# A nanobody against a Gordonia DUF4333 protein

The starting design was this nanobody: QVQLQESGGGLVQPGGSLRLSCAASGTISLGLLMGWYRQAPGKERELVASIELFGSTDYAESVEGRFTISRDNVKNTLYLQMNSLKPEDTAMYYCRDESSKSWGQGTQVTVSS

Its target was a DUF4333 domain-containing protein from Gordonia: MRARIAGGIAAAAVVFAGLTGCSVEASVGGKSVSKSELETKAKAALQPQVNVTFDEFRCQGGLELKTGKTQQCAIQFNNQWQIVNVTATDDDGKFNVKTVPGIVPQPEWAK

The binder's CDR1 lay along target Phe77 to Gln82, making backbone hydrogen bonds to Asn78 and Gln80. In CDR2, binder Phe54 sat among target Cys22, Val50, Phe54, Ile75 and Thr99, while CDR3 reached target Gln80. Numbering is sequential along each chain. All structures and binding effects were computed, not measured.

## CDR1 and CDR2

Round 1 tried Ile28Thr/Leu32Phe in CDR1. Ile28 grazed target Asn78, and Leu32 touched target Phe77, Gln80 and Gln82. On a quick computational pass, the pair seemed to help binding, and it became the reference. The pose shifted, and Phe32 met target Phe77, Gln82 and Ile103. Aromatic packing may have helped, though neither swap was isolated.

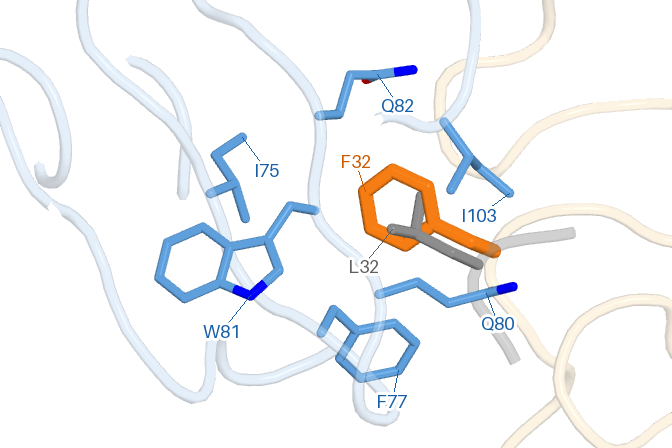
Leu32Phe near target Phe77, Gln82 and Ile103, with the old side chain gray, the new orange and target residues blue. In every panel, a dashed line is a polar contact in that particular model; the description keeps to bonds found in a majority of the models.

Round 2 tried Asp58Met at a CDR2 position without lasting contacts. The swap was expected to leave affinity about intact and was not kept. Met58 reached target Phe16 and Leu19, to no evident benefit.

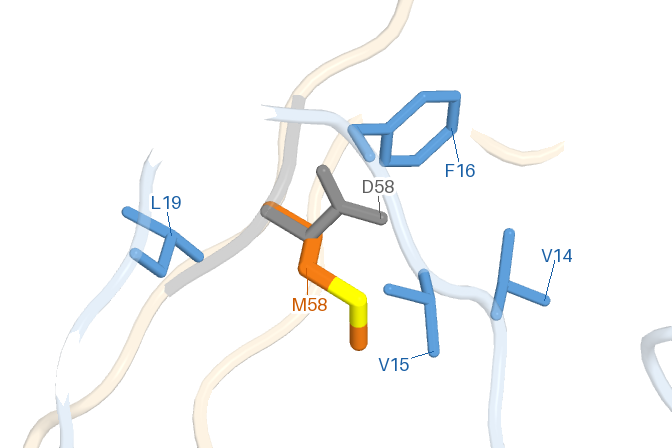
Asp58Met near target Phe16 and Leu19, with the old binder overlaid on the new pose.

Round 3 combined Glu52Phe/Phe54Leu/Ser99Asn. Glu52 hydrogen-bonded to target Gln82 and Gly102, Phe54 occupied its largely hydrophobic pocket, and Ser99 in CDR3 bonded to target Gln80. The swaps probably left the binder holding less tightly, by prediction. No reliable pose emerged, so lost polar bonds and poorer pocket filling were only guesses.

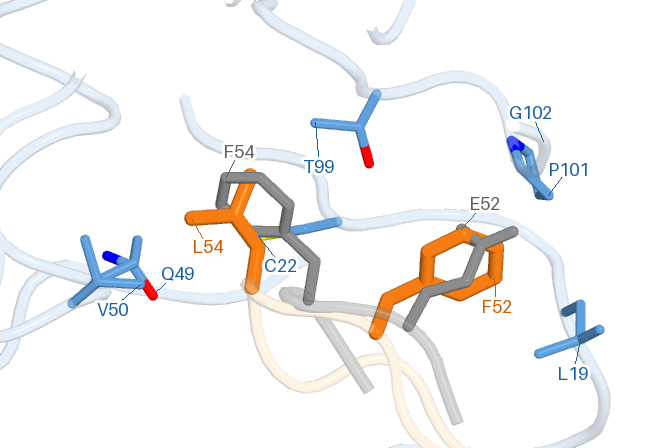
Phe54Leu and Glu52Phe near target Cys22, Val50 and Pro101.

Round 4 tried Phe32Leu/Glu52Phe/Ser99Asn, changing the same polar residues and the ring against target Phe77. The mutant was predicted to bind far less avidly than the reference. It could not be placed with confidence, leaving each swap's share unknown.

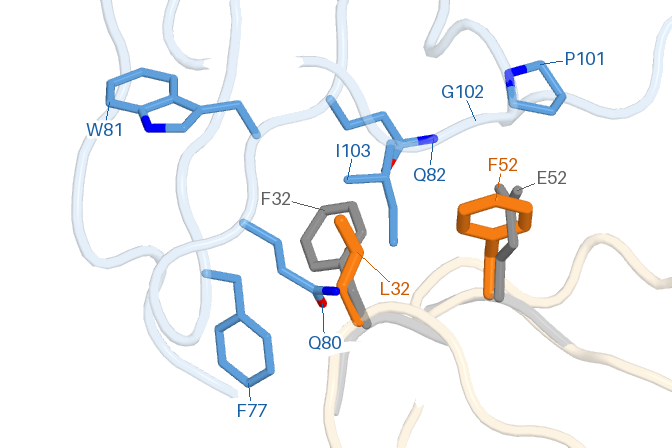
Phe32Leu and Glu52Phe near target Phe77, Gln82 and Pro101.

Round 5 made Phe54Met alone, in the pocket by target Val50 and Ile75. Binding-wise, the variant was modelled as impaired. Its pose was uncertain, but this and round 3 suggested that the pocket preferred a broad ring to an aliphatic chain.

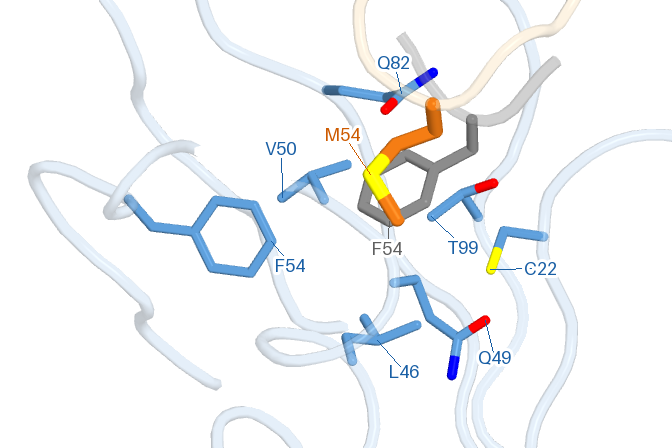
Phe54Met near target Cys22, Val50 and Phe54.

## CDR3 and the neighboring loops

Round 6 tried Ser99His, replacing a hydrogen-bond partner of target Gln80. In the prediction it seemed to help binding, and it was carried forward. His99 lay against target Gln80 and Ile103, and the pose shifted. Binder Phe32 gained target Ile75 and Trp81, binder Ser56 bonded to target Thr20, and binder Glu52 lost its earlier contacts. The benefit may have come from this reseating.

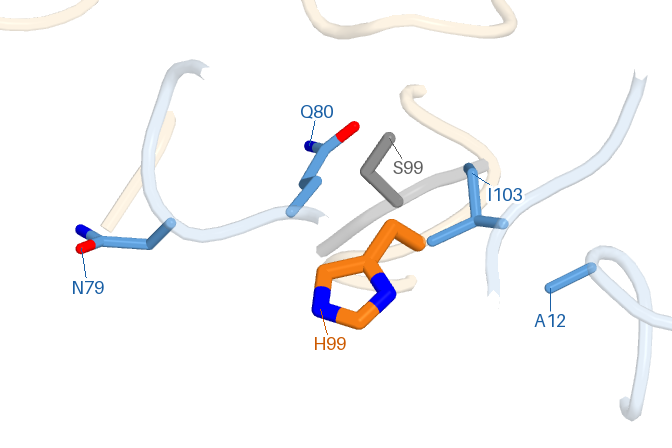
Ser99His near target Gln80 and Ile103, with the old binder overlaid on the new pose.

Round 7 paired Phe32Gln/Asp58Leu. Phe32 nestled against target Ile75, Phe77 and Trp81, and Asp58 touched target Gly18 and Leu19. The pair was expected to lower affinity sharply. No dependable pose resulted; a polar amide plausibly suited that hydrophobic patch poorly.

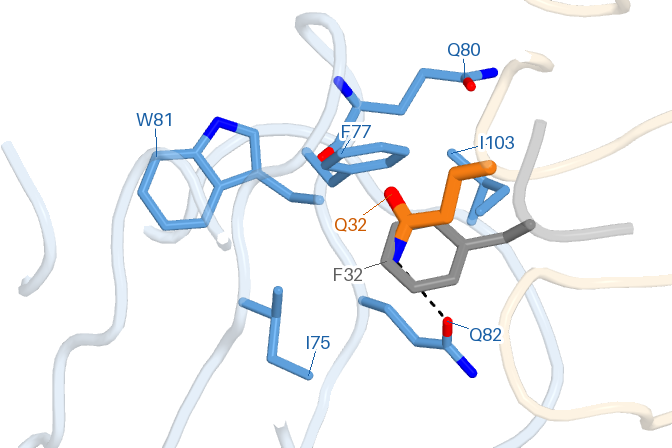
Phe32Gln near target Ile75, Phe77 and Trp81.

Round 8 tried Ser29His/Glu98Tyr. Ser29's backbone bonded to target Asn78, and Glu98 brushed target Ile103. The computed result was probably a much looser hold on the target. Without a trustworthy pose, contacts offered no explanation.

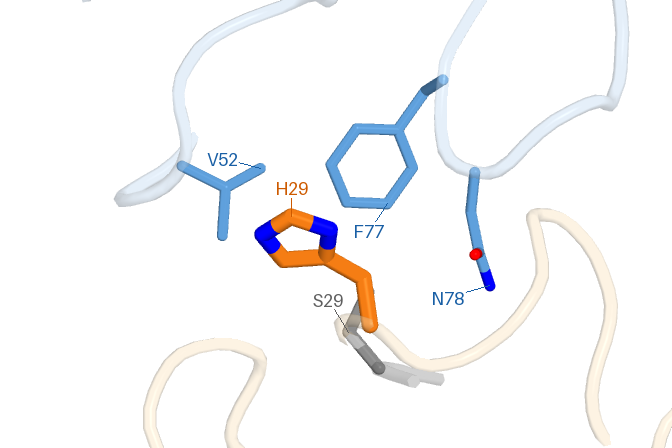
Ser29His near target Phe77 and Asn78.

Round 9 made Ser56Leu in CDR2, where serine hydrogen-bonded to both backbone and side chain of target Thr20. The mutant was predicted to bind far less avidly than the reference. The binder shifted, Leu56 met target Gly18 and Pro101, and binder Asp58 lost its packing. The site likely needed a small hydroxyl-bearing residue.

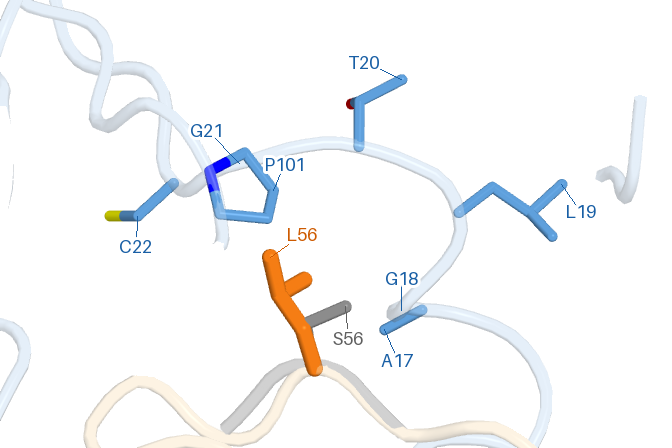
Ser56Leu near target Gly18, Thr20 and Pro101, with the old binder overlaid on the new pose.

Round 10 tried Arg96Phe/His99Phe in CDR3. Arg96 had no stable target partner, while His99 touched target Gln80 and Ile103. Binding-wise, the variant was computed to be badly impaired. Phe99 kept those contacts, Phe96 found none, and binder Phe32 lost target Trp81, which hardly explained so large a drop.

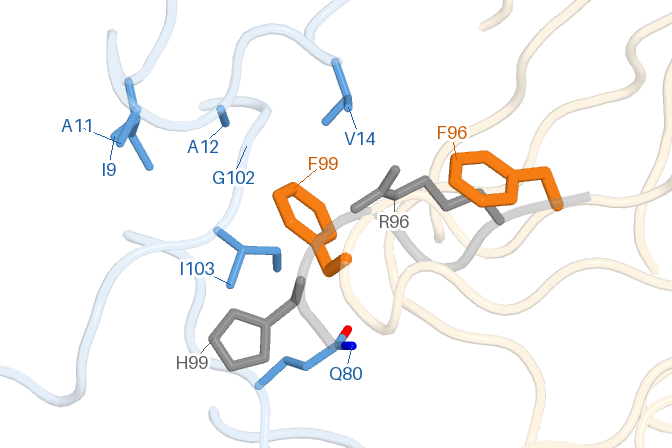
His99Phe and Arg96Phe near target Val14, Gln80 and Ile103.

## Around target Phe16 and Gln80

Round 11 paired Phe32Ser/Ser50Lys. Phe32 covered the target's Phe77 patch, and Ser50 in CDR2 touched target Phe16. On a quick computational pass, the pair seemed to hurt binding. Ser32 retained only target Gln80 and Ile103, and Lys50 made no lasting contact, so lost packing was a likely cause.

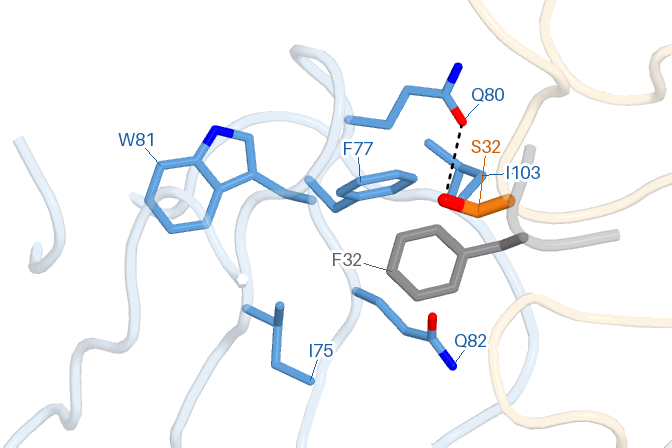
Phe32Ser near target Phe77, Gln80 and Ile103.

Round 12 tried Gly31Tyr/Asp58Met. Gly31 in CDR1 skimmed target Asn78 and Gln80, and Asp58 bonded to the backbone of target Gly18. The swaps were expected to lower affinity greatly. No clear pose emerged, but Asp58Met had been harmless earlier, casting suspicion on the bulky tyrosine.

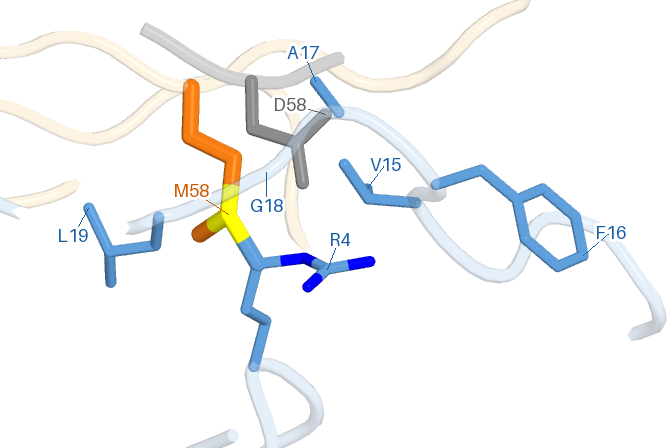
Asp58Met near target Phe16, Gly18 and Leu19.

Round 13 combined Ser29Gly/Ser50Gly/Asp58Met, at residues touching target Asn78, Phe16 and the Gly18–Leu19 pair, respectively. By prediction, they probably left the binder holding far more tightly, and this became the reference. Met58 rested on target Phe16 and Leu19, binder Leu33 gained target Val14, and binder Leu30 bonded to target Asn78. Gly50 perhaps made room for this hydrophobic target loop, though no swap could be credited alone.

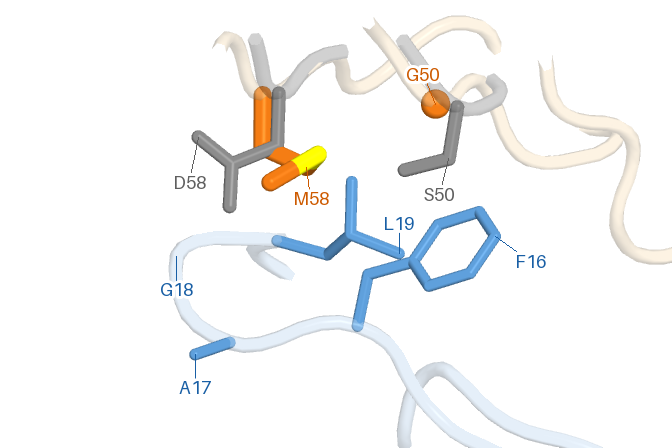
Asp58Met and Ser50Gly near target Phe16 and Leu19.

Round 14 tried Phe32Leu/His99Thr. Phe32 lay on the patch including target Ile75, and His99 on target Gln80 and Ile103. The mutant was predicted to bind less avidly than the reference. Thr99 added a hydrogen bond to target Gln80, but Leu32 missed target Ile75, suggesting that the ring's reach mattered.

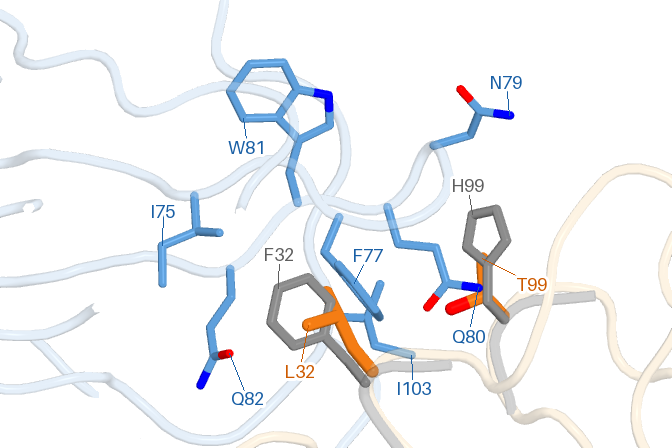
Phe32Leu and His99Thr near target Ile75, Phe77 and Gln80.

Round 15 paired Thr57Asn/Glu98Leu. Thr57 in CDR2 grazed target Gly18 and Leu19, and Glu98 leaned on target Phe16. Binding-wise, the variant was modelled as impaired. Both positions kept their contacts, but amid gains elsewhere, binder Leu33 lost target Val14 and Val15, and binder His99 lost target Gln80. Those losses may have dominated.

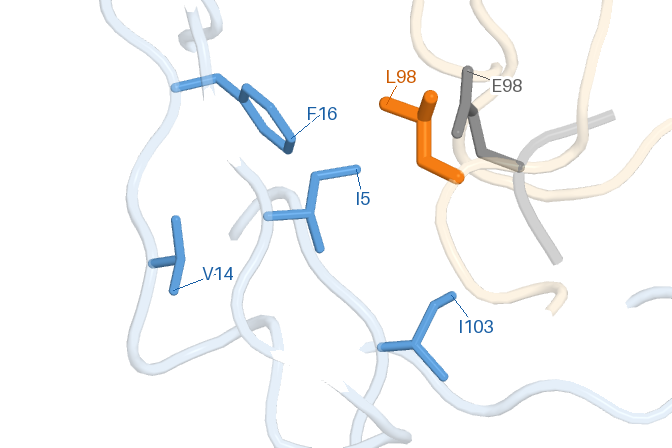
Glu98Leu near target Val14 and Phe16.

## The rim at target Asn78

Round 16 tried Gly29Thr/His99Trp. Gly29 brushed target Asn78, and His99 touched target Gln80 and Ile103. The pair seemed binding-neutral in the prediction and was not kept. Thr29 bonded to target Asn78, and Trp99 added target Val14, Val104 and Pro105. Binder Thr28 and Leu30 lost target Asn78, possibly cancelling the gains.

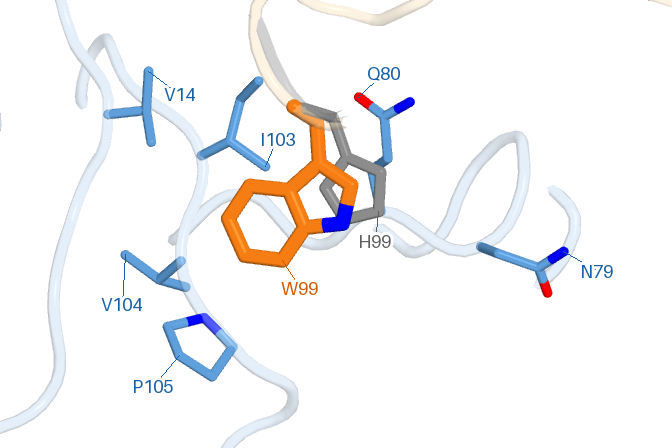
His99Trp near target Gln80, Ile103 and Pro105.

Round 17 made Met34Val/Ser100Tyr. Met34 in CDR1 scarcely reached target Phe16, and Ser100 in CDR3 had no regular partner. The swaps were expected to raise affinity and joined the reference. Val34 stayed peripheral, Tyr100 skimmed target Asn78 to Gln80, and binder Asp97 gained a hydrogen bond to target Gln80, suggesting an indirect effect on CDR3's placement.

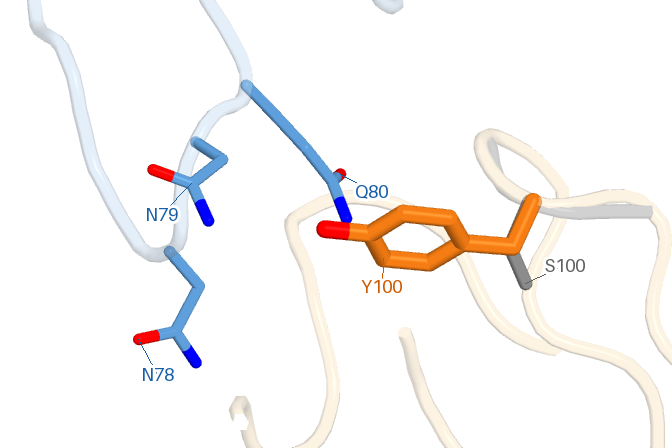
Ser100Tyr near target Asn78, Asn79 and Gln80.

Round 18 tried Gly31Leu, where glycine lightly touched target Gln80. As modelled, it probably left the binder holding far less tightly. Leu31 pressed on target Gln80, while binder Asp97 and Ser56 lost hydrogen bonds to target Gln80 and Thr20, respectively. As with tyrosine, bulk here may have disturbed the wider fit.

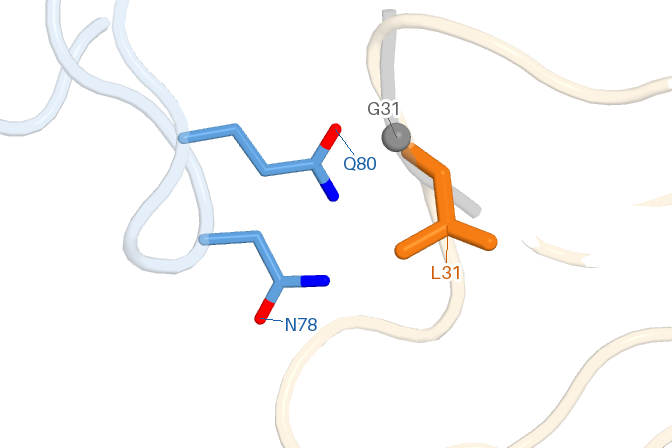
Gly31Leu near target Asn78 and Gln80.

## The whole interface

The best design, from round 17, had a confidently modelled interface and was predicted to bind far better than the start: QVQLQESGGGLVQPGGSLRLSCAASGTTGLGFLVGWYRQAPGKERELVAGIELFGSTMYAESVEGRFTISRDNVKNTLYLQMNSLKPEDTAMYYCRDEHYKSWGQGTQVTVSS

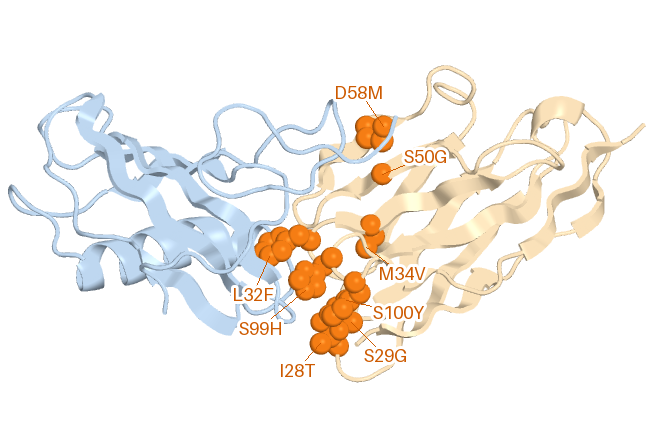
The final complex, with the target pale blue, the binder pale orange and side chains changed from the start as orange spheres.

The predictions favored two aromatic anchors on the binder: Phe32 against target Ile75, Phe77 and Trp81, and Phe54 in the pocket by target Cys22 and Val50. They also favored hydrophobic cover for the target's Val14 to Leu19 loop from binder Leu33 and Met58, the latter paying off only alongside glycines at 29 and 50. Among polar binder residues, they favored Ser56 at target Thr20, and Asp97 and His99 at target Gln80, with Val34 and Tyr100 helping as a pair at the margins.

They disfavored bulk at binder positions 31 and 56, and every variant that gave up either aromatic anchor. Extra contacts alone did not ensure better predicted binding, especially when existing ones were lost in exchange.